The target is a DUF2384 domain-containing protein.

Target sequence: MKHIKRYHVQENALMIVEDPGAAYVAGSGYFDFIQLSRSGILKRALLNLSRQLSFSLSELAQVLHISERTLQRYSDDAKLSADTSERAILLSRLYQRGTAVFGDLENFKEWMRTPLPAFNYQLPISLLDTTFGFQLIQDELGRIEHGLFA

Starting minibinder sequence: MPRPGAVLLPDEFRRYLHRLKRAYRAQERLALSLVGEPGPIASAIEAKYKALLDDADAQLDQVDRDEAAAAQ

Computed backbone of the complex, before any changes:
């Protein structure tokens, strides 16, 4: 009987992160997101993202660094500012990476709402109001992806 | 989700590829959620994920062929 064939899980199968310093190729990610930030995302698109991520209006406002009142004042067709749009894009990319690391968006959404020792038993989602919080979560995803918990 | 570089048997690899496809579809939906209209950015995202999904399907087909060959 011949050997049962074995298959390798590829190193980059779920990698979605583009090298920010690489020569740009159309559709590679970062340059497109820079242009999207500058043109502004629609409020309607932001609300669609928030539904997919199960964000409350309060949580969304905190991540975007605007008040709930300001967010509510936008019409559905309004384009958000460059800074607000950039934060929405970063939020989407964080959840895209979390989906890659966990293999499942719903499991990642649950993890983001679980008090964790790595974050002093705070919910990861509560940290998204700061750039440091985003970085802490990205670092923890790196450790999970490479199996570096102890 | 198995780690990169993990070595899997055929049935394990099929299950991995199906999980991978579900993850790609979720990533695509999230990436597209912020693009408010058709255009070059939406098309680039769609093309990227189509290529990834097609590759996963090609690997599933290859596993099926390998298994059929081994059963002879």

All structures and outcomes here are computed predictions, not experimental measurements.

## Variant 1: Phe13Ile/Ala31Thr

In the binder's first helix, Phe13 rests against target Tyr7, while Ala31 only grazes target Ser92 and Gln96. The double swap underperforms in silico and is dropped. Ile13 still meets Tyr7 and Thr31 hydrogen-bonds to Gln96, but, among other shifts, binder Gly5 loses its backbone hydrogen bond with target Val9. Looser strand pairing may be the cost, though neither swap can be singled out.

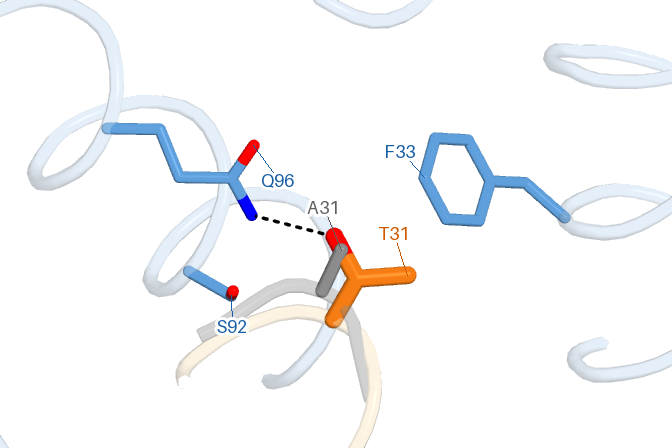
Ala31Thr, with the old side chain gray, the new one orange, and target Phe33, Ser92 and Gln96 blue. These views use one predicted model apiece and draw its polar contacts as dashes; a bond that most other predictions lack is treated as absent in the text.

## Variant 2: Arg3Gln

Arg3, in the binder's N-terminal loop, brushes target Val9 and Gly147. Predicted binding is essentially unchanged with glutamine, so the parent sequence stays. Gln3 hydrogen-bonds to the backbone of target His146 and Gly147, perhaps merely replacing bonds to water.

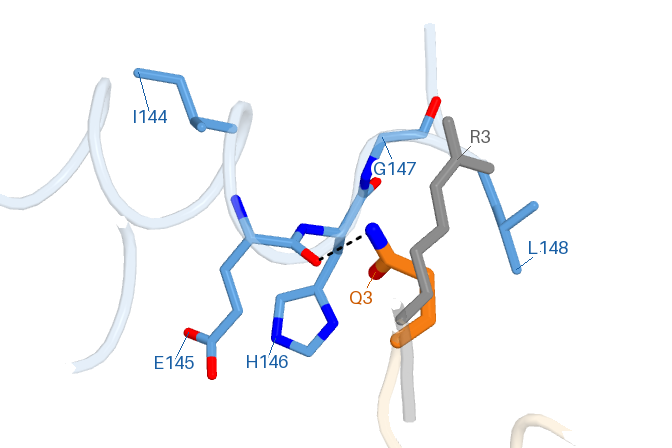
Arg3Gln beside target Glu145, His146 and Gly147.

## Variant 3: Ser33Asn

Binder Ser33, late in the first helix, lies against target Leu49. Asparagine performs about as well in silico and is not kept. It touches target Asn48 and hydrogen-bonds to Gln52, apparently an even trade for the leucine contact.

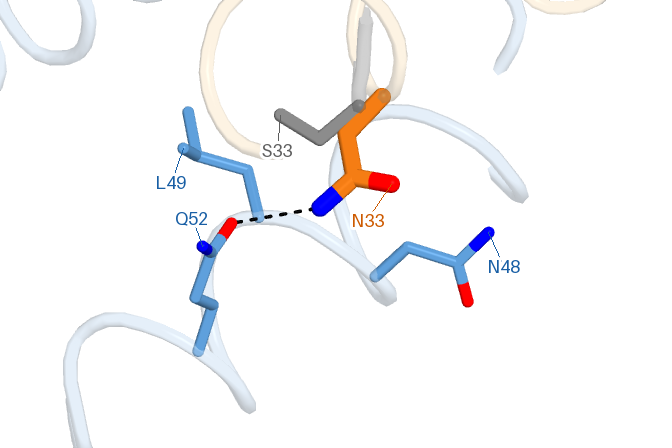
Ser33Asn with target Asn48, Leu49 and Gln52.

## Variant 4: Tyr16His

Tyr16, on the binder's first helix, covers target Val9. The swap leaves expected binding about level, and tyrosine stays. His16 reaches the same valine, so a smaller ring seems sufficient.

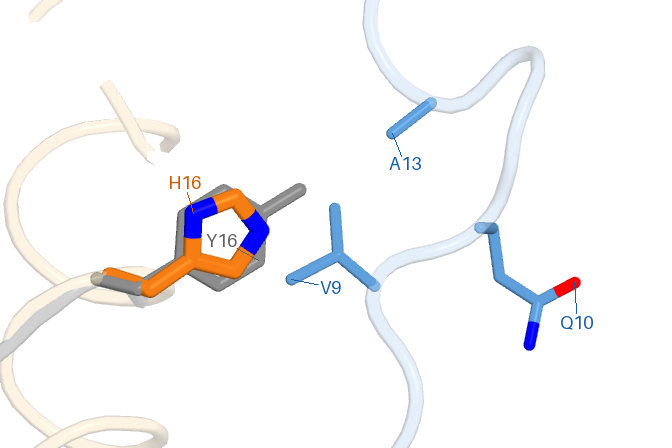
Tyr16His near target Val9, Gln10 and Ala13.

## Variant 5: Arg19Asn/Leu30Tyr

On the first helix, binder Arg19 skims target Phe102 and Gly103. Binder Leu30 nestles among target Gln52, Leu53, Tyr95, Gln96 and Leu105, its backbone hydrogen-bonded to Ser92. This variant is expected to be a far weaker binder and is discarded. It has no reliable placement on the target, so new contacts cannot be read. Tyrosine may overfill the leucine's pocket, but the two swaps are not separated.

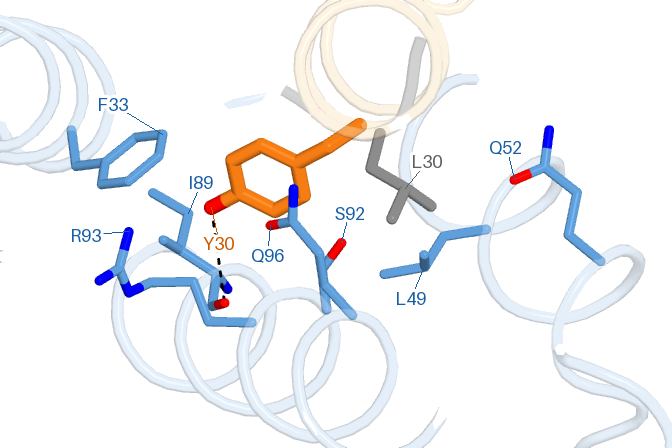
Leu30Tyr with target residues including Leu49, Gln52, Ser92 and Gln96.

## Variant 6: Arg19Met

Here binder Arg19, at the fringe of target Phe102 and Gly103, changes alone. The result roughly matches the parent sequence in silico and is not adopted. Met19 settles against Gly103, suggesting that the positive charge is dispensable.

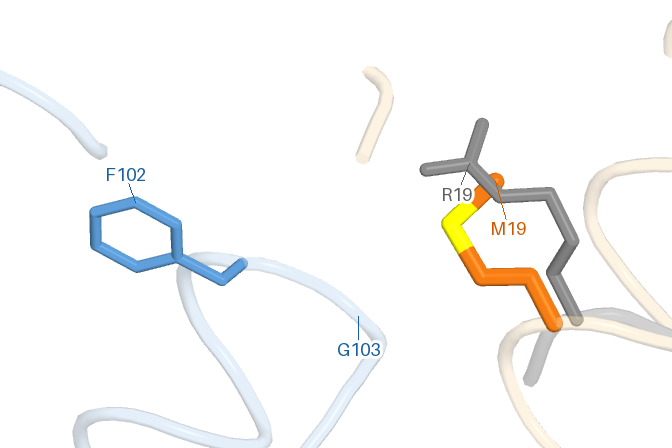
Arg19Met beside target Phe102 and Gly103.

## Variant 7: Tyr16Ala/Leu30Ala

These swaps trim binder Tyr16, which touches target Val9, and binder Leu30, in the pocket around target Leu53 and Tyr95. The pair underperforms badly in silico, and the parent sequence stands. No dependable bound arrangement emerges. Lost hydrophobic packing is a plausible cause, and Leu30 is a suspect because variant 5 also replaces it, but Tyr16Ala could contribute.

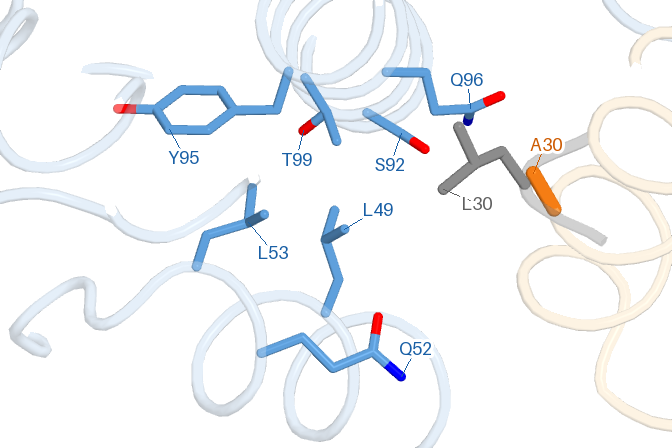
Leu30Ala amid target Gln52, Leu53, Tyr95 and Gln96.

## Variant 8: Arg19Ile

A branched hydrophobic residue replaces binder Arg19 and its glancing contact with target Phe102 and Gly103. Predicted binding hardly moves, so arginine remains. Ile19 leans on Gly103, while binder Leu34 loses contact with target Ala88. As with methionine, a nonpolar side chain here seems to offer no net gain.

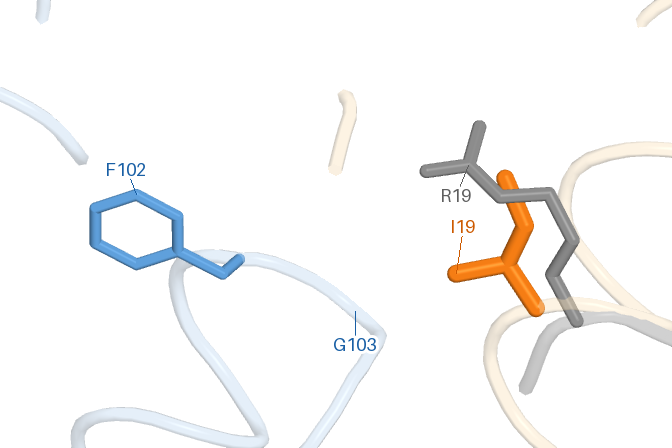
Arg19Ile next to target Phe102 and Gly103.

## Variant 9: Ala26Thr/Leu34Val

Along the first helix, binder Ala26 touches target Leu105, and binder Leu34 spreads over target Ile41, Leu49, Ala88, Ile89 and Ser92. Together the swaps outperform the parent sequence in silico, and both are carried forward. Thr26 keeps Leu105 and adds target Thr99, whereas Val34 retains only Ile89. Binder Gln27 leaves Thr99, but binder Arg29 and Lys48 gain hydrogen bonds to target Gln52 and the Ile16 backbone, respectively. The helices may seat better, though the credit cannot be divided between the swaps.

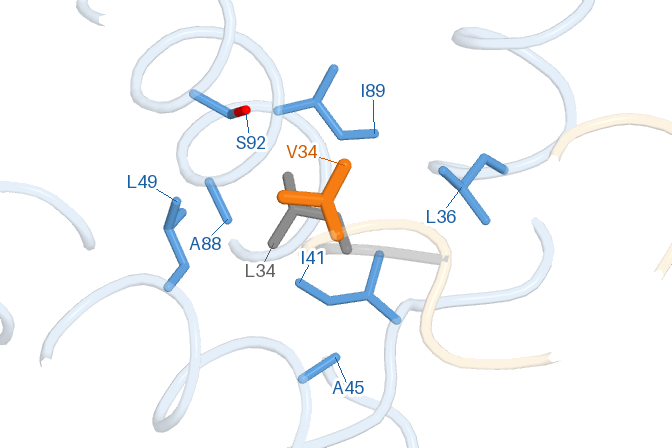
Leu34Val facing target Ile41, Leu49, Ala88, Ile89 and Ser92.

## Variant 10: Gln27Lys

Gln27, in the binder's first helix, lies along target Gln96 and hydrogen-bonds to its backbone. Lysine is expected to bind about equally well and is not retained. It still touches Gln96 but bonds to the backbone of target Leu14 instead, while binder Lys48 loses its bond to target Ile16. The gains and losses probably cancel.

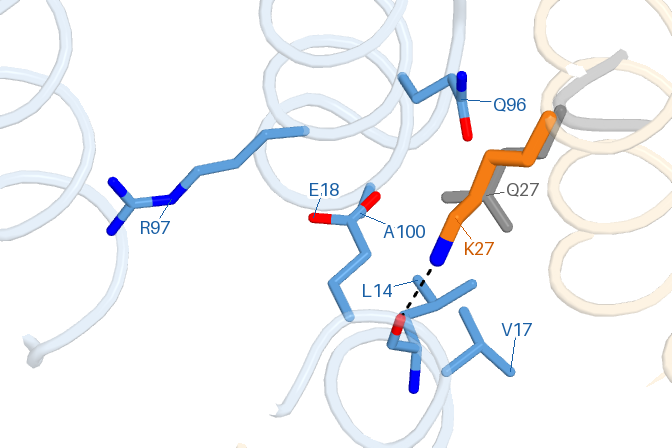
Gln27Lys with target Leu14, Gln96 and neighbouring residues.

## Variant 11: Val34Lys

Binder Val34 sits against target Ile89. With lysine there, the design is expected to be a much weaker binder, so valine stays. The complex can no longer be modelled with confidence. This largely nonpolar patch accommodates leucine or valine, and burying a charge in it is probably costly.

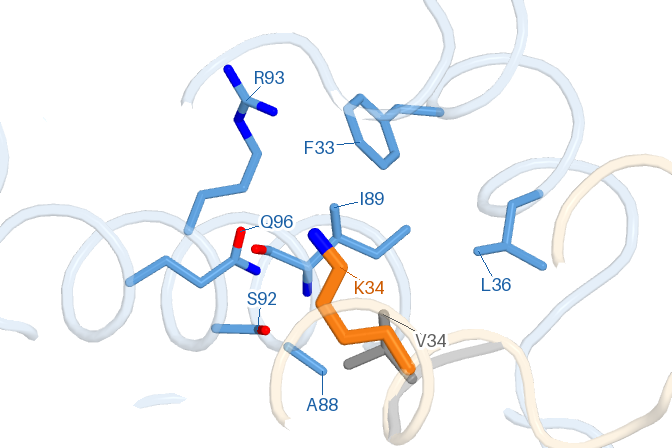
Val34Lys laid onto the pose of the parent sequence, with target Leu36, Ala88, Ile89 and Ser92.

## Variant 12: Ala70Lys

Near the end of the binder's second helix, Ala70 just reaches target Lys2. The swap makes little difference in silico and is left behind. Lys70 lies against target Lys5, a like-charged neighbour that presumably offers little.

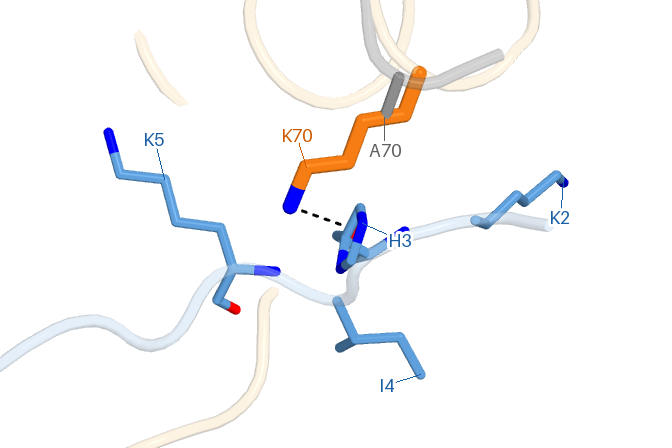
Ala70Lys near target Lys2, His3, Ile4 and Lys5.

## Variant 13: Ser33Ala

This swap removes the hydroxyl from binder Ser33, next to target Leu49. The variant is expected to be a stronger binder and becomes the parent sequence. Ala33 keeps the leucine contact, and binder Val34 now also meets target Ser92. A small nonpolar group likely suits Leu49 better than serine or asparagine does, and alanine also favors a helix more than either.

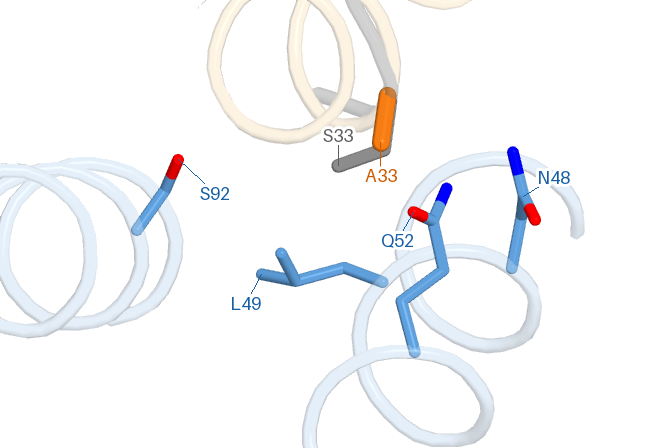
Ser33Ala with target Asn48, Leu49, Gln52 and Ser92.

## Variant 14: Pro2His

Pro2, in the binder's opening loop, rests on target Val9. Histidine comes out about even in silico, so proline is kept. His2 makes only faint contact with the valine, which suggests that this loop contact contributes little.

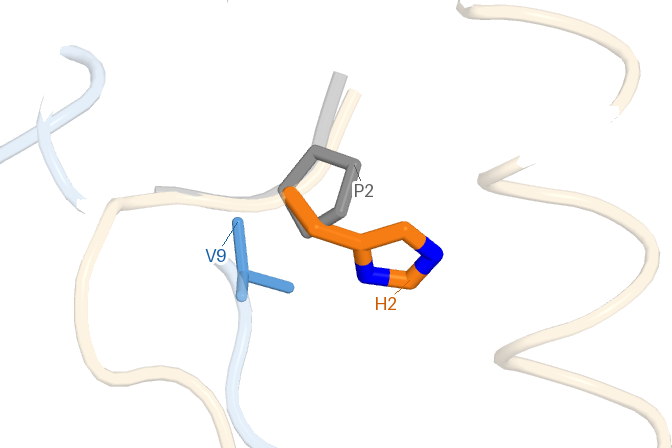
Pro2His beside target Val9.

## Variant 15: Ala23Val

In the parent sequence, Ala23 of the first helix scarcely reaches target Thr99. Valine outperforms it by a wide margin in silico and is carried forward. Val23 fits against target Thr99, Ala100 and Gly103, while binder Val7 and Arg19 pick up contacts with target His8 and Gly103, respectively. The added methyl groups probably fill a gap that alanine leaves open.

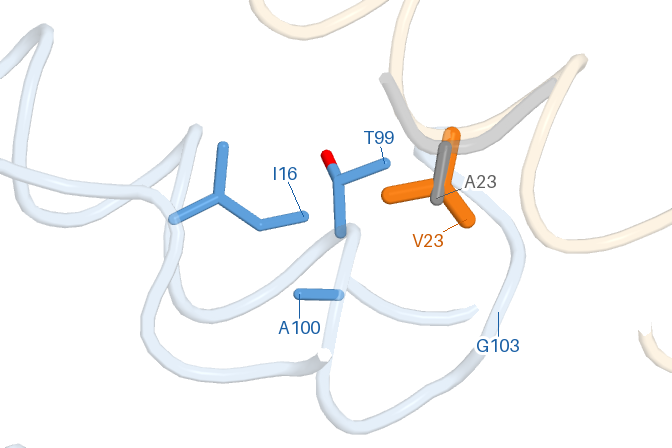
Ala23Val with target Ile16, Thr99, Ala100 and Gly103.

## Variant 16: Asp66Phe

From the second helix, binder Asp66 forms a salt bridge with target Lys5 and a hydrogen bond to target Tyr7. Expected binding is much the same with phenylalanine, and aspartate stays. Phe66 lies along Lys5, and binder Glu67 takes over the bond to Tyr7, which may cushion the loss.

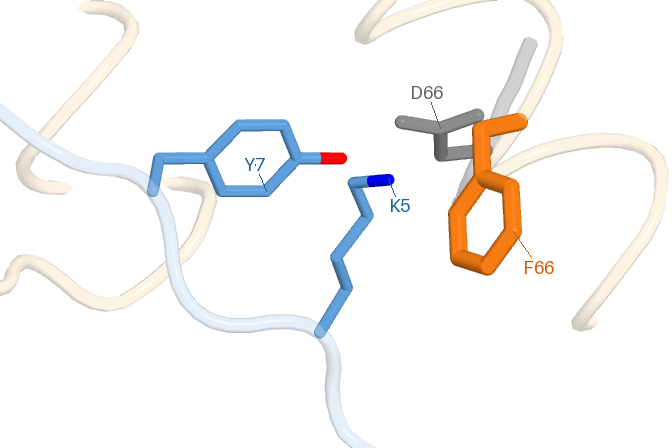
Asp66Phe near target Lys5 and Tyr7.

## What the target wants

The best design carries Ala23Val/Ala26Thr/Ser33Ala/Leu34Val and far outperforms the starting sequence in silico, with a confidently modelled interface.

Final sequence: MPRPGAVLLPDEFRRYLHRLKRVYRTQERLALAVVGEPGPIASAIEAKYKALLDDADAQLDQVDRDEAAAAQ

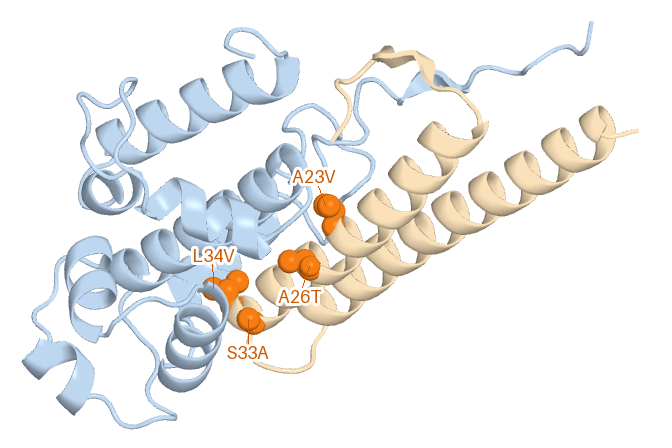
The whole final complex, with the target pale blue, the binder pale orange, and side chains that differ from the start as orange spheres.

The predictions favor a snug, mostly nonpolar face on the binder's first helix. The clearest preferences are valine at position 23, against target Thr99, Ala100 and Gly103, and alanine at 33, against target Leu49. Threonine at 26 and valine at 34 are favored as a pair. Leucine at 30 appears to anchor this face between target Leu53 and Tyr95, although it is never changed alone.

The favored designs also keep the binder's short strand, Gly5 to Leu8, paired with target Tyr7 and Val9, with aromatic rings at binder positions 13 and 16 covering those side chains.

The predictions argue against lysine at binder position 34 and, less directly, against enlarging or trimming Leu30. The single swaps at positions 2, 3, 19, 27, 66 and 70 change little, even when they form new hydrogen bonds. Modelled binding to this target responds more to a close fit along the helix than to added polar contacts.